# Reshaping a nanobody against peroxiredoxin

The target was a peroxiredoxin, or possibly one domain of it. The site comprised a largely hydrophobic helix face and the loops and helices beside it.

Target sequence: MSKLAIIVREDAYDRILTPLAFAYLGTASDMEVDMLFVNWAAKILTKGGAENLKVSQEHEGSDEMVKAKVAEAGLSTDIYENIKTLKATGKVRMYVCSLAASIFGVTRENLVPEAEDIVGATWFLLEKAEKADTVLTF

Starting nanobody, 118 residues: QVQLQESGGGLVQAGGSLRLSCAASGSNVSTNVMGWYRQAPGKEREFVAAILGTDFTNYADSVKGRFTISRDNAKNTVYLQMNSLKPEDTAVYYCAVQRLRDPTKRYWGQGTQVTVSS

The two are predicted to dock like this:
Amino acid sequence: MSKLAIIVREDAYDRILTPLAFAYLGTASDMEVDMLFVNWAAKILTKGGAENLKVSQEHEGSDEMVKAKVAEAGLSTDIYENIKTLKATGKVRMYVCSLAASIFGVTRENLVPEAEDIVGATWFLLEKAEKADTVLTF
Amino acid sequence: QVQLQESGGGLVQAGGSLRLSCAASGSNVSTNVMGWYRQAPGKEREFVAAILGTDFTNYADSVKGRFTISRDNAKNTVYLQMNSLKPEDTAVYYCAVQRLRDPTKRYWGQGTQVTVSS
Repeated sequence: MSKLAIIVREDAYDRILTPLAFAYLGTASDMEVDMLFVNWAAKILTKGGAENLKVSQEHEGSDEMVKAKVAEAGLSTDIYENIKTLKATGKVRMYVCSLAASIFGVTRENLVPEAEDIVGATWFLLEKAEKADTVLTF
Repeated sequence: QVQLQESGGGLVQAGGSLRLSCAASGSNVSTNVMGWYRQAPGKEREFVAAILGTDFTNYADSVKGRFTISRDNAKNTVYLQMNSLKPEDTAVYYCAVQRLRDPTKRYWGQGTQVTVSS
């Protein structure tokens, strides 16, 4: 079974769509998908953290248009619903980087149940990314 | 209610080309992950290609550069263009749909035979 590693850096509503889309594509391609949420994206995996995400600053004001297009593409417009759906496949594992967790206040207590754990970047690099057939960064 | 009908299979010489079609009903190709799989005699069904939306594609290593998945939303149809065919591409080819809202389930067509002779 092929392995896909995805690094997610950004929490803007429009910018997280692509890593989610690749995760869905991975599930349909008989891949195992490991995702590491770093930087501001780490907060997405906290309880309530995927709510009320705004589009990126350069596209300010487009939130309703983007949500309409997301729905047309068949994705839930609720980012947390997509996280739950991907986890439910049994093929997608989502992690928070420990440095980002320290900086942005992510703890094991405030993680959503769909998140696997808070992990070190070196652990992810050696155990997931280096063993992956494809590594994508968003 | 999702129904998938493959067509375009047949017998072709090595080095030749075929274009497979998959007409979908009961679901829009534009709102799902659509894929092609194949199963050679005595082997497990294996992934060939998948498409999400218009531009997100993935291919098995064995077909990269030779096969192209695409879609036509107006006809609700997905295609697999198969070029530079080899005898090892001989298989029954299946169209599949995986709904984005329930990716734990995959729906299959009946399959179309592709035979590549040397």

Numbering is sequential along each chain and follows no antibody scheme. On the target, the central helix displayed Ala21, Phe22, Tyr24, Leu25, Ala28 and Ser29, flanked by Asp30, Met31 and the stretch from Ala73 to Ser76.

All structures and outcomes here came from a structure prediction model, so real binding may differ. At each step, a script made substitutions in the incumbent, the best nanobody so far.

## Step 1: Val29Phe/Val33Ile/Phe56Leu

In CDR1, Val29 made no steady contact and Val33 rested on target Ala28. In CDR2, Phe56 covered target Thr18, Ala21 and Phe22. Predicted binding was stronger, and the variant became the incumbent. Ile33 added target Tyr24, Leu56 traded target Thr18 for Leu25, and Phe29 remained unengaged. Either aliphatic side chain may have improved the fit to the helix.

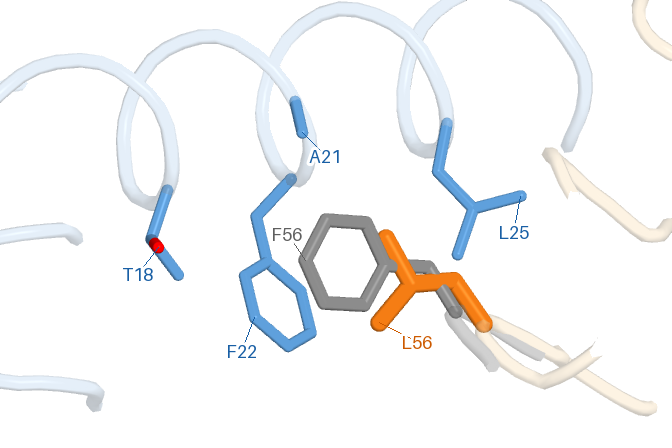
Phe56Leu beside target Thr18, Ala21, Phe22 and Leu25, with the old side chain gray, the new orange and target residues blue. Dashes in these pictures mark polar contacts in a single prediction; the discussion ignores those that don't recur across predictions.

## Step 2: Ile33Thr/Ile51Leu/Thr57Glu

Ile33 lay against target Tyr24 and Ala28, while CDR2's Ile51 and Thr57 grazed target Leu25. The variant was predicted to bind worse and was dropped. It could not be placed reliably; the smaller, polar threonine may have weakened hydrophobic packing.

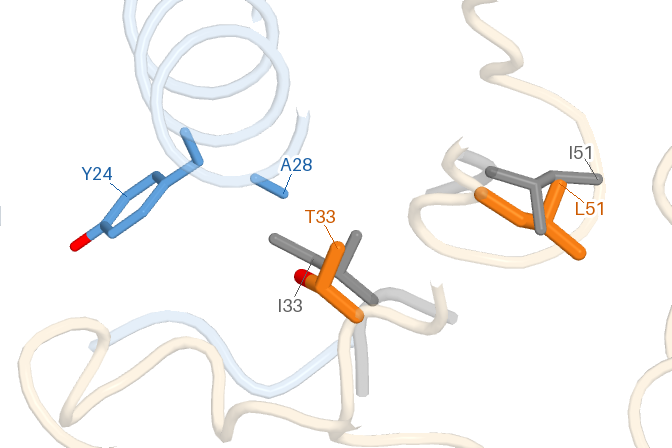
Ile33Thr/Ile51Leu with target Tyr24 and Ala28.

## Step 3: Leu52Tyr

Leu52 in CDR2 touched target Ala21. By the model, tyrosine made binding less likely, so leucine stayed. Tyr52 touched the same alanine, and the contacts did not explain the loss.

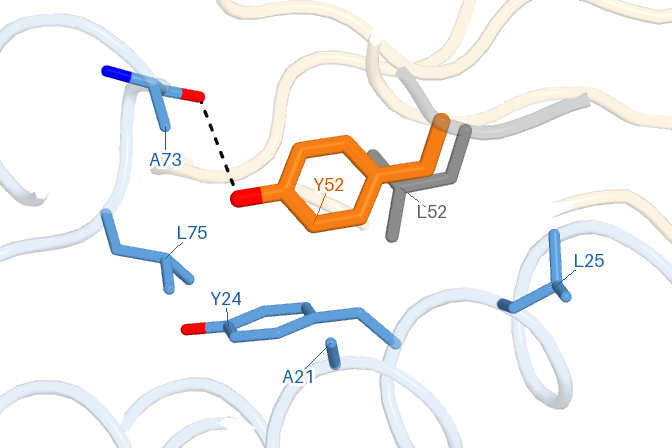
Leu52Tyr among target Ala21, Tyr24, Leu25, Ala73 and Leu75.

## Step 4: Ala50Trp/Gln98Tyr/Arg101Gln/Arg106Asn

CDR2's Ala50 skimmed the central helix. In CDR3, Gln98 and Arg106 hydrogen-bonded to target Thr27, Arg106 formed a salt bridge with target Asp30, and Arg101 brushed target Gly74 and Thr85. Predicted binding was far weaker, and the incumbent stood. No reliable pose emerged, perhaps because tryptophan crowded the helix or polar anchors were lost.

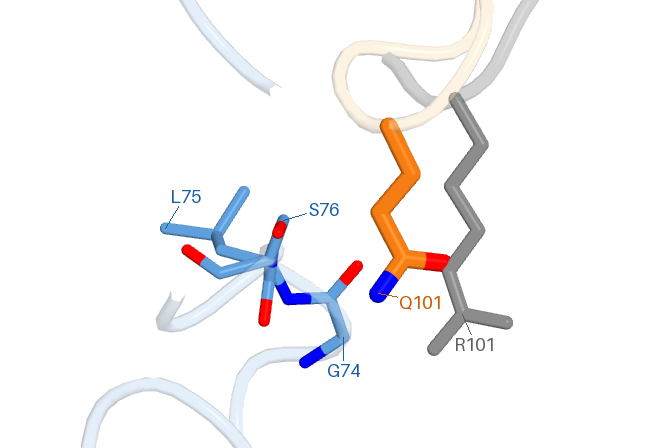
Arg101Gln near target Gly74, Leu75 and Ser76.

## Step 5: Thr31Val/Leu52Phe/Thr57Pro/Arg101Ala

CDR1's Thr31 sat on target Ala73 and Gly74, and Leu52 on target Ala21; the other two were peripheral. The model judged binding much less likely, and the set was discarded. Without a credible complex the cause was unclear, though proline may have distorted CDR2.

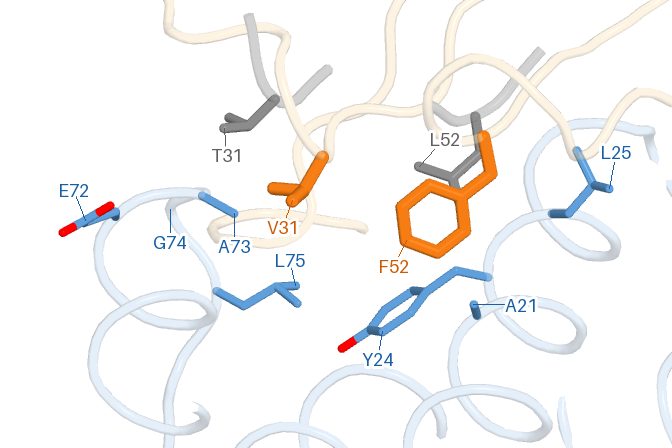
Thr31Val/Leu52Phe with target Ala21, Tyr24, Leu25 and Glu72 through Leu75.

## Step 6: Leu52Tyr/Asn58Leu/Arg101Gln

CDR2's Asn58 touched target Leu25 and hydrogen-bonded to target Ser29. Leu52 still met target Ala21, and Arg101 was barely engaged. This combination was predicted to bind better and was kept.

Leu58 nestled against target Phe22, Leu25 and Met31, while Tyr52 and Gln101 hydrogen-bonded to the target backbone at Ala73 and Gly74, respectively. Covering that hydrophobic patch plausibly helped. Since tyrosine alone had been unfavorable, its effect may have depended on its companions.

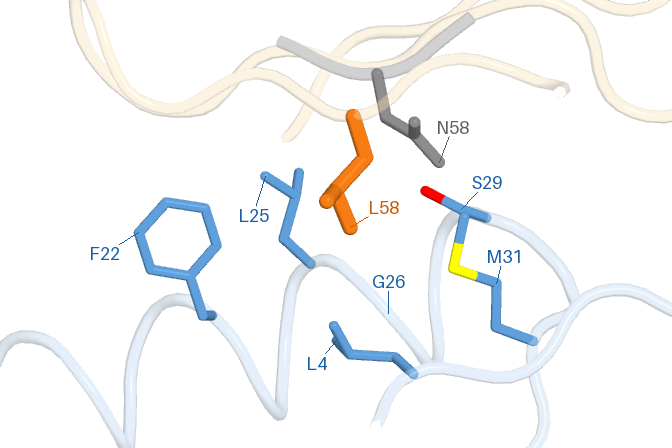
Asn58Leu facing target Phe22, Leu25, Ser29 and Met31.

## Step 7: Ile51Met/Gln101Tyr/Pro103Trp

Ile51 hardly reached target Leu25, Gln101 bonded to target Gly74, and CDR3's Pro103 leaned on target Thr85 and Thr89. Predicted binding fell sharply, and nothing was retained. The pose was uncertain; two large aromatics and the loss of proline's rigidity may have disrupted CDR3.

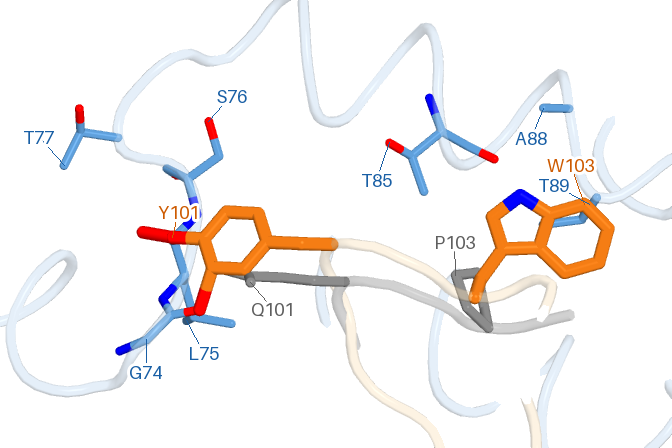
Gln101Tyr/Pro103Trp near target Gly74, Ser76, Thr85 and Thr89.

## Step 8: Tyr52Leu/Gln98Lys/Gln101Ser/Thr104Ser

Tyr52 and Gln101 held the target backbone, Gln98 touched target Ala28, and CDR3's Thr104 grazed target Thr89. The variant was predicted to bind much worse and was rejected. It found no dependable placement, possibly from losing both backbone hydrogen bonds or burying a lysine.

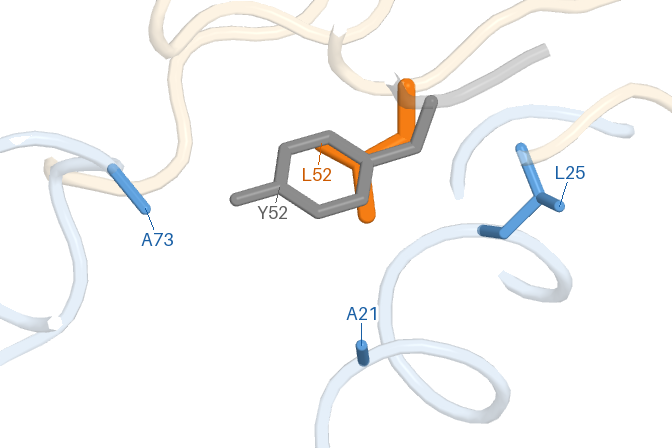
Tyr52Leu with target Ala21, Leu25 and Ala73.

## Step 9: Ala50Leu/Leu56Pro/Arg106Asn

Ala50 contacted target Leu25, and Leu56 target Phe22. Arg106 paired with target Asp30, although close to the target's positive Lys91. Binding became far less likely by the model, so the incumbent remained. With no trustworthy structure, crowding, backbone strain and the missing salt bridge were all possible causes.

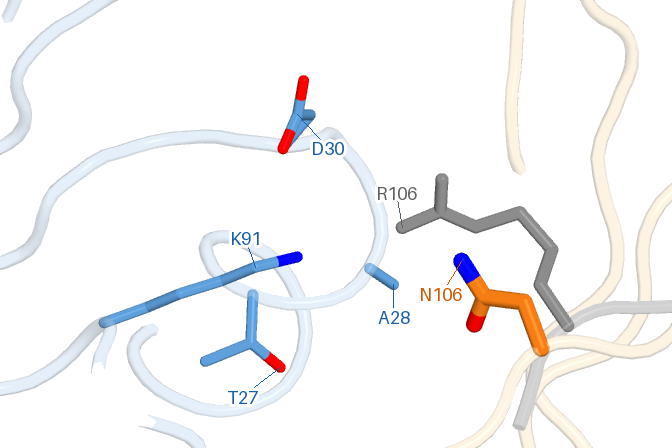
Arg106Asn near target Thr27, Ala28, Asp30 and Lys91.

## Step 10: Leu100Trp

Leu100 in CDR3 lay against target Tyr24, Gly74 and Leu75. Tryptophan strengthened predicted binding and was carried forward. In a shifted pose, it contacted target Tyr24, Ser76, Asn82 and Thr85, hydrogen-bonding to the last. The indole's reach apparently outweighed contacts lost by nanobody Thr31 and Tyr37.

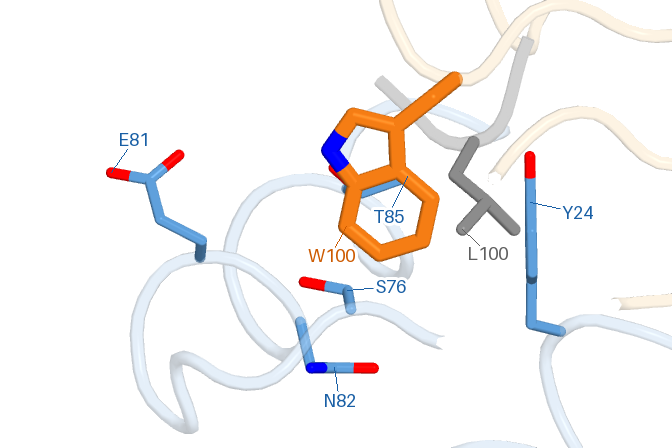
Leu100Trp with target Tyr24, Ser76, Asn82 and Thr85, the old binder laid onto the new pose.

## Step 11: Ser30Arg/Tyr52Phe/Leu56Ser/Arg99Phe

Nanobody Ser30 and Arg99 were marginal contacts. Tyr52 now bonded to the backbone of target Ser76, and Leu56 covered target Ala21, Phe22 and Leu25. Predicted binding was much weaker, and the set was dropped. No convincing pose formed; losing the tyrosine hydroxyl and leucine's packing may both have mattered.

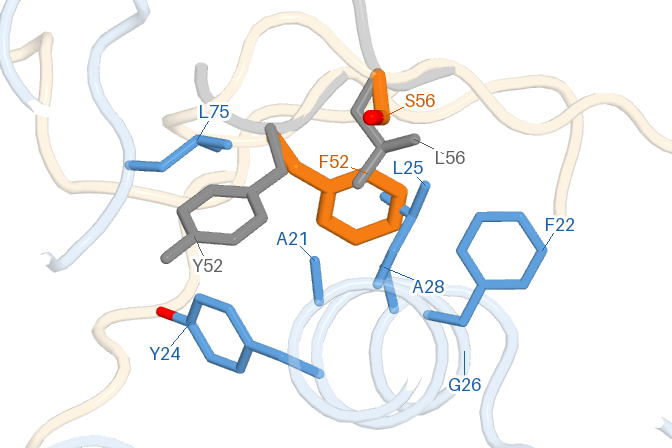
Tyr52Phe/Leu56Ser laid onto the earlier design's pose, with target Ala21, Phe22, Tyr24, Leu25 and Leu75.

## Step 12: Asn32Ser/Ala50Thr/Thr54Glu/Trp100Leu

CDR1's Asn32 and CDR2's Ala50 skimmed the central helix, Thr54 shared a backbone hydrogen bond with target Ala73, and Trp100 bridged target Tyr24 and Thr85. The variant was more likely to bind, by the model, and became the incumbent.

The pose shifted again. Thr50 fitted against target Leu25, Ala28 and Ser29, hydrogen-bonding to the serine. Leu100 met target Tyr24 and Leu75, Tyr52 regained its bond to target Ala73, and nanobody Ser32 and Glu54 made no steady contact. Threonine's methyl and hydroxyl seemed suited to this mixed surface, although its contribution was not isolated.

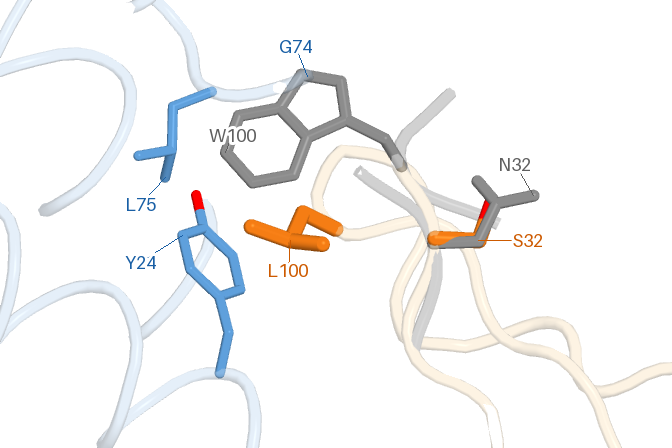
Asn32Ser/Trp100Leu with target Tyr24, Gly74 and Leu75, the old binder laid onto the new pose.

## Step 13: Thr31Tyr

Thr31 again rested on target Ala73 and Gly74. Predicted binding weakened, so threonine stayed. Tyr31 touched target Glu72 and Ala73, while Gln101 lost target Ser76, suggesting that the ring disturbed the fit along this loop.

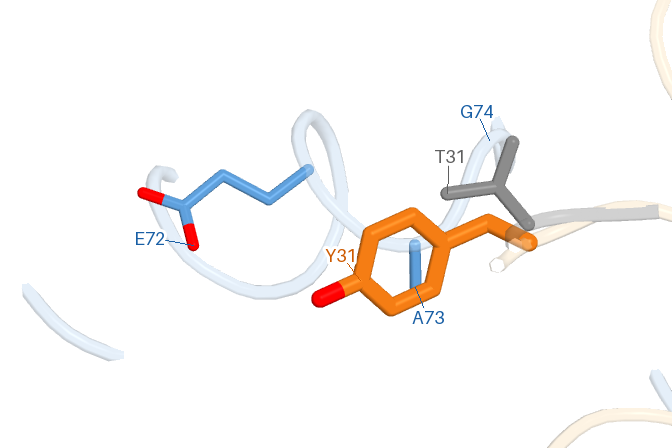
Thr31Tyr beside target Glu72, Ala73 and Gly74.

## Step 14: Thr50Ala/Tyr52Leu/Gln101Ser

All three residues hydrogen-bonded to the target: Thr50 to its Ser29, Tyr52 to its Ala73, and Gln101 to its Tyr24 and Asn82. The variant was predicted to bind far worse and was discarded. Ala50 and Ser101 scarcely reached the surface, and Leu52 touched target Ala21 and Leu25. The missing hydrogen bonds probably contributed.

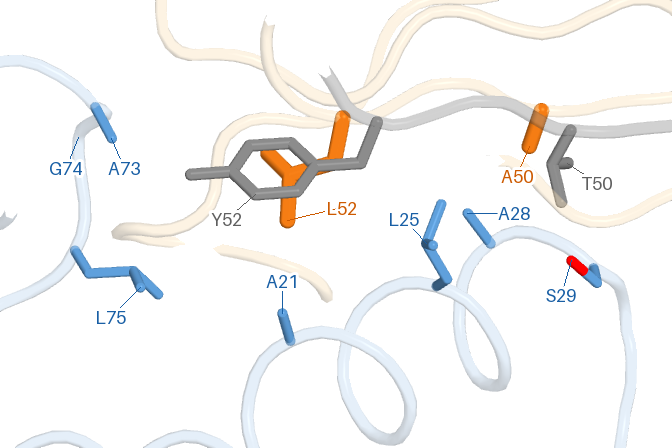
Thr50Ala/Tyr52Leu with target Ala21, Leu25, Ala28, Ser29 and Ala73.

## Step 15: Tyr52Phe

Tyr52 touched target Ala21 and bonded to the backbone of target Ala73. Removing its hydroxyl made binding less likely by the model, and tyrosine was retained. Phe52 contacted both alanines without the bond, and Gln101 lost its own hydrogen bonds. The hydroxyl thus appeared to help seat CDR3 as well as CDR2.

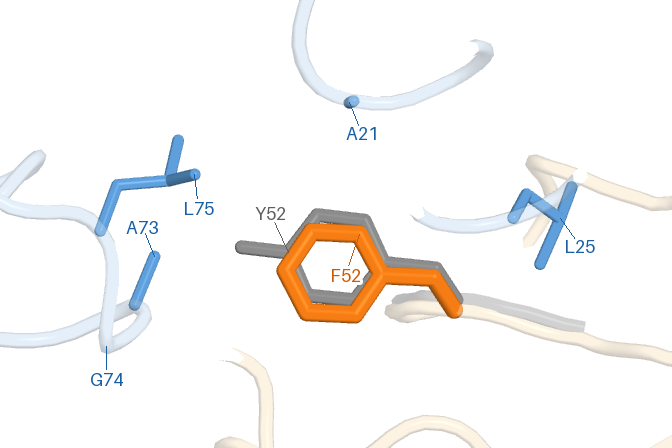
Tyr52Phe near target Ala21, Leu25 and Ala73 through Leu75.

## Step 16: Ile33Tyr/Tyr52Met/Leu56Tyr

Ile33 spanned target Tyr24, Leu25 and Ala28, Tyr52 linked target Ala21 and Ala73, and Leu56 met target Phe22. Predicted binding dropped steeply, leaving the incumbent in place. The model settled on no clear arrangement; the new rings may have been too bulky, and methionine lacked the hydroxyl.

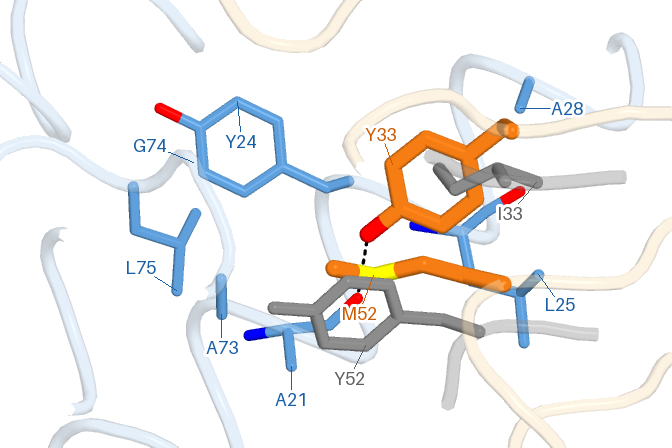
Ile33Tyr/Tyr52Met among target Ala21, Tyr24, Leu25, Ala28 and Ala73.

## Step 17: Leu58Asp

Leu58 covered target Phe22, Leu25 and Met31. With aspartate, the nanobody was predicted to bind much worse, so leucine stayed. Asp58 hydrogen-bonded to target Ser29 but left the patch, and nanobody Ile33, Phe47 and Thr50 each lost packing. The bond apparently could not repay the cost of replacing a hydrophobic contact with a charge.

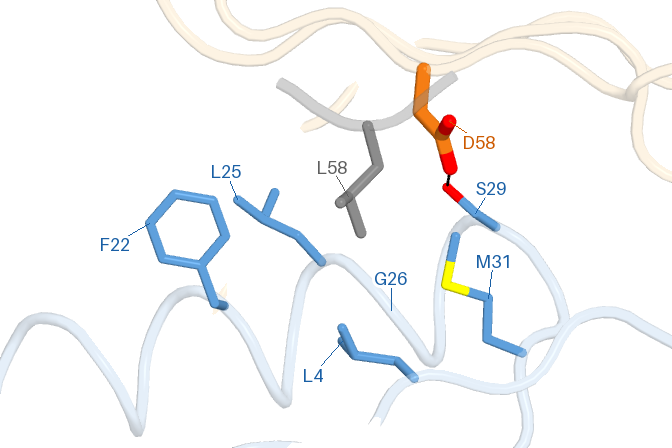
Leu58Asp facing target Phe22, Leu25, Ser29 and Met31.

## The resulting nanobody

The best design came from step 12 and was predicted to bind far better than the start. It carried Val29Phe/Asn32Ser/Val33Ile/Ala50Thr/Leu52Tyr/Thr54Glu/Phe56Leu/Asn58Leu/Arg101Gln, and its interface was modelled confidently.

Final sequence: QVQLQESGGGLVQAGGSLRLSCAASGSNFSTSIMGWYRQAPGKEREFVATIYGEDLTLYADSVKGRFTISRDNAKNTVYLQMNSLKPEDTAVYYCAVQRLQDPTKRYWGQGTQVTVSS

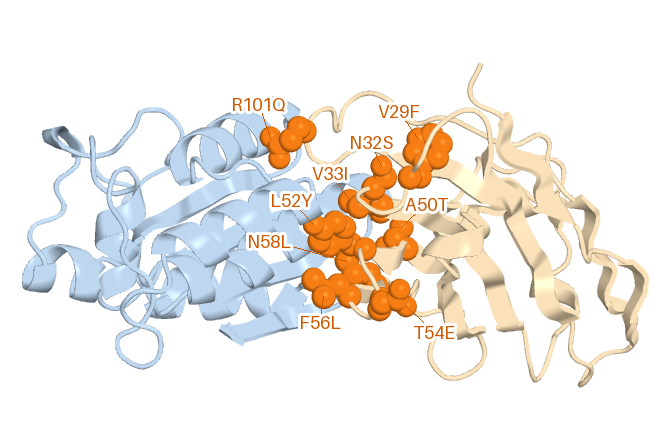
The final complex, with the target pale blue, the nanobody pale orange and side chains that differ from the start as orange spheres.

## What this target wants from a binder

The predictions favored medium-sized aliphatic side chains over the central helix: nanobody Ile33, Leu56 and especially Leu58, together covering target Phe22, Tyr24, Leu25, Ala28 and Met31. Nanobody position 100 accepted leucine or tryptophan against target Tyr24, in different poses.

Around that core, they favored hydrogen bonds from Thr50 to target Ser29, Tyr52 to the backbone of target Ala73, and Gln101 to target Tyr24 and Asn82. Tyrosine was favored only in designs that also had Leu58 and Gln101. Every incumbent retained framework Tyr37 and Phe47, along with CDR3's Gln98, Pro103 and Arg106, the partner of target Asp30, though none was tested alone.

The clearest changes to avoid in the nanobody were aspartate at 58, tyrosine at 31 and removal of the seated Tyr52 hydroxyl. The predictions also disfavored sets that put proline in CDR2, added bulk at 33, 50 or 103, or removed several polar contacts, although the blame there could not be assigned to single substitutions.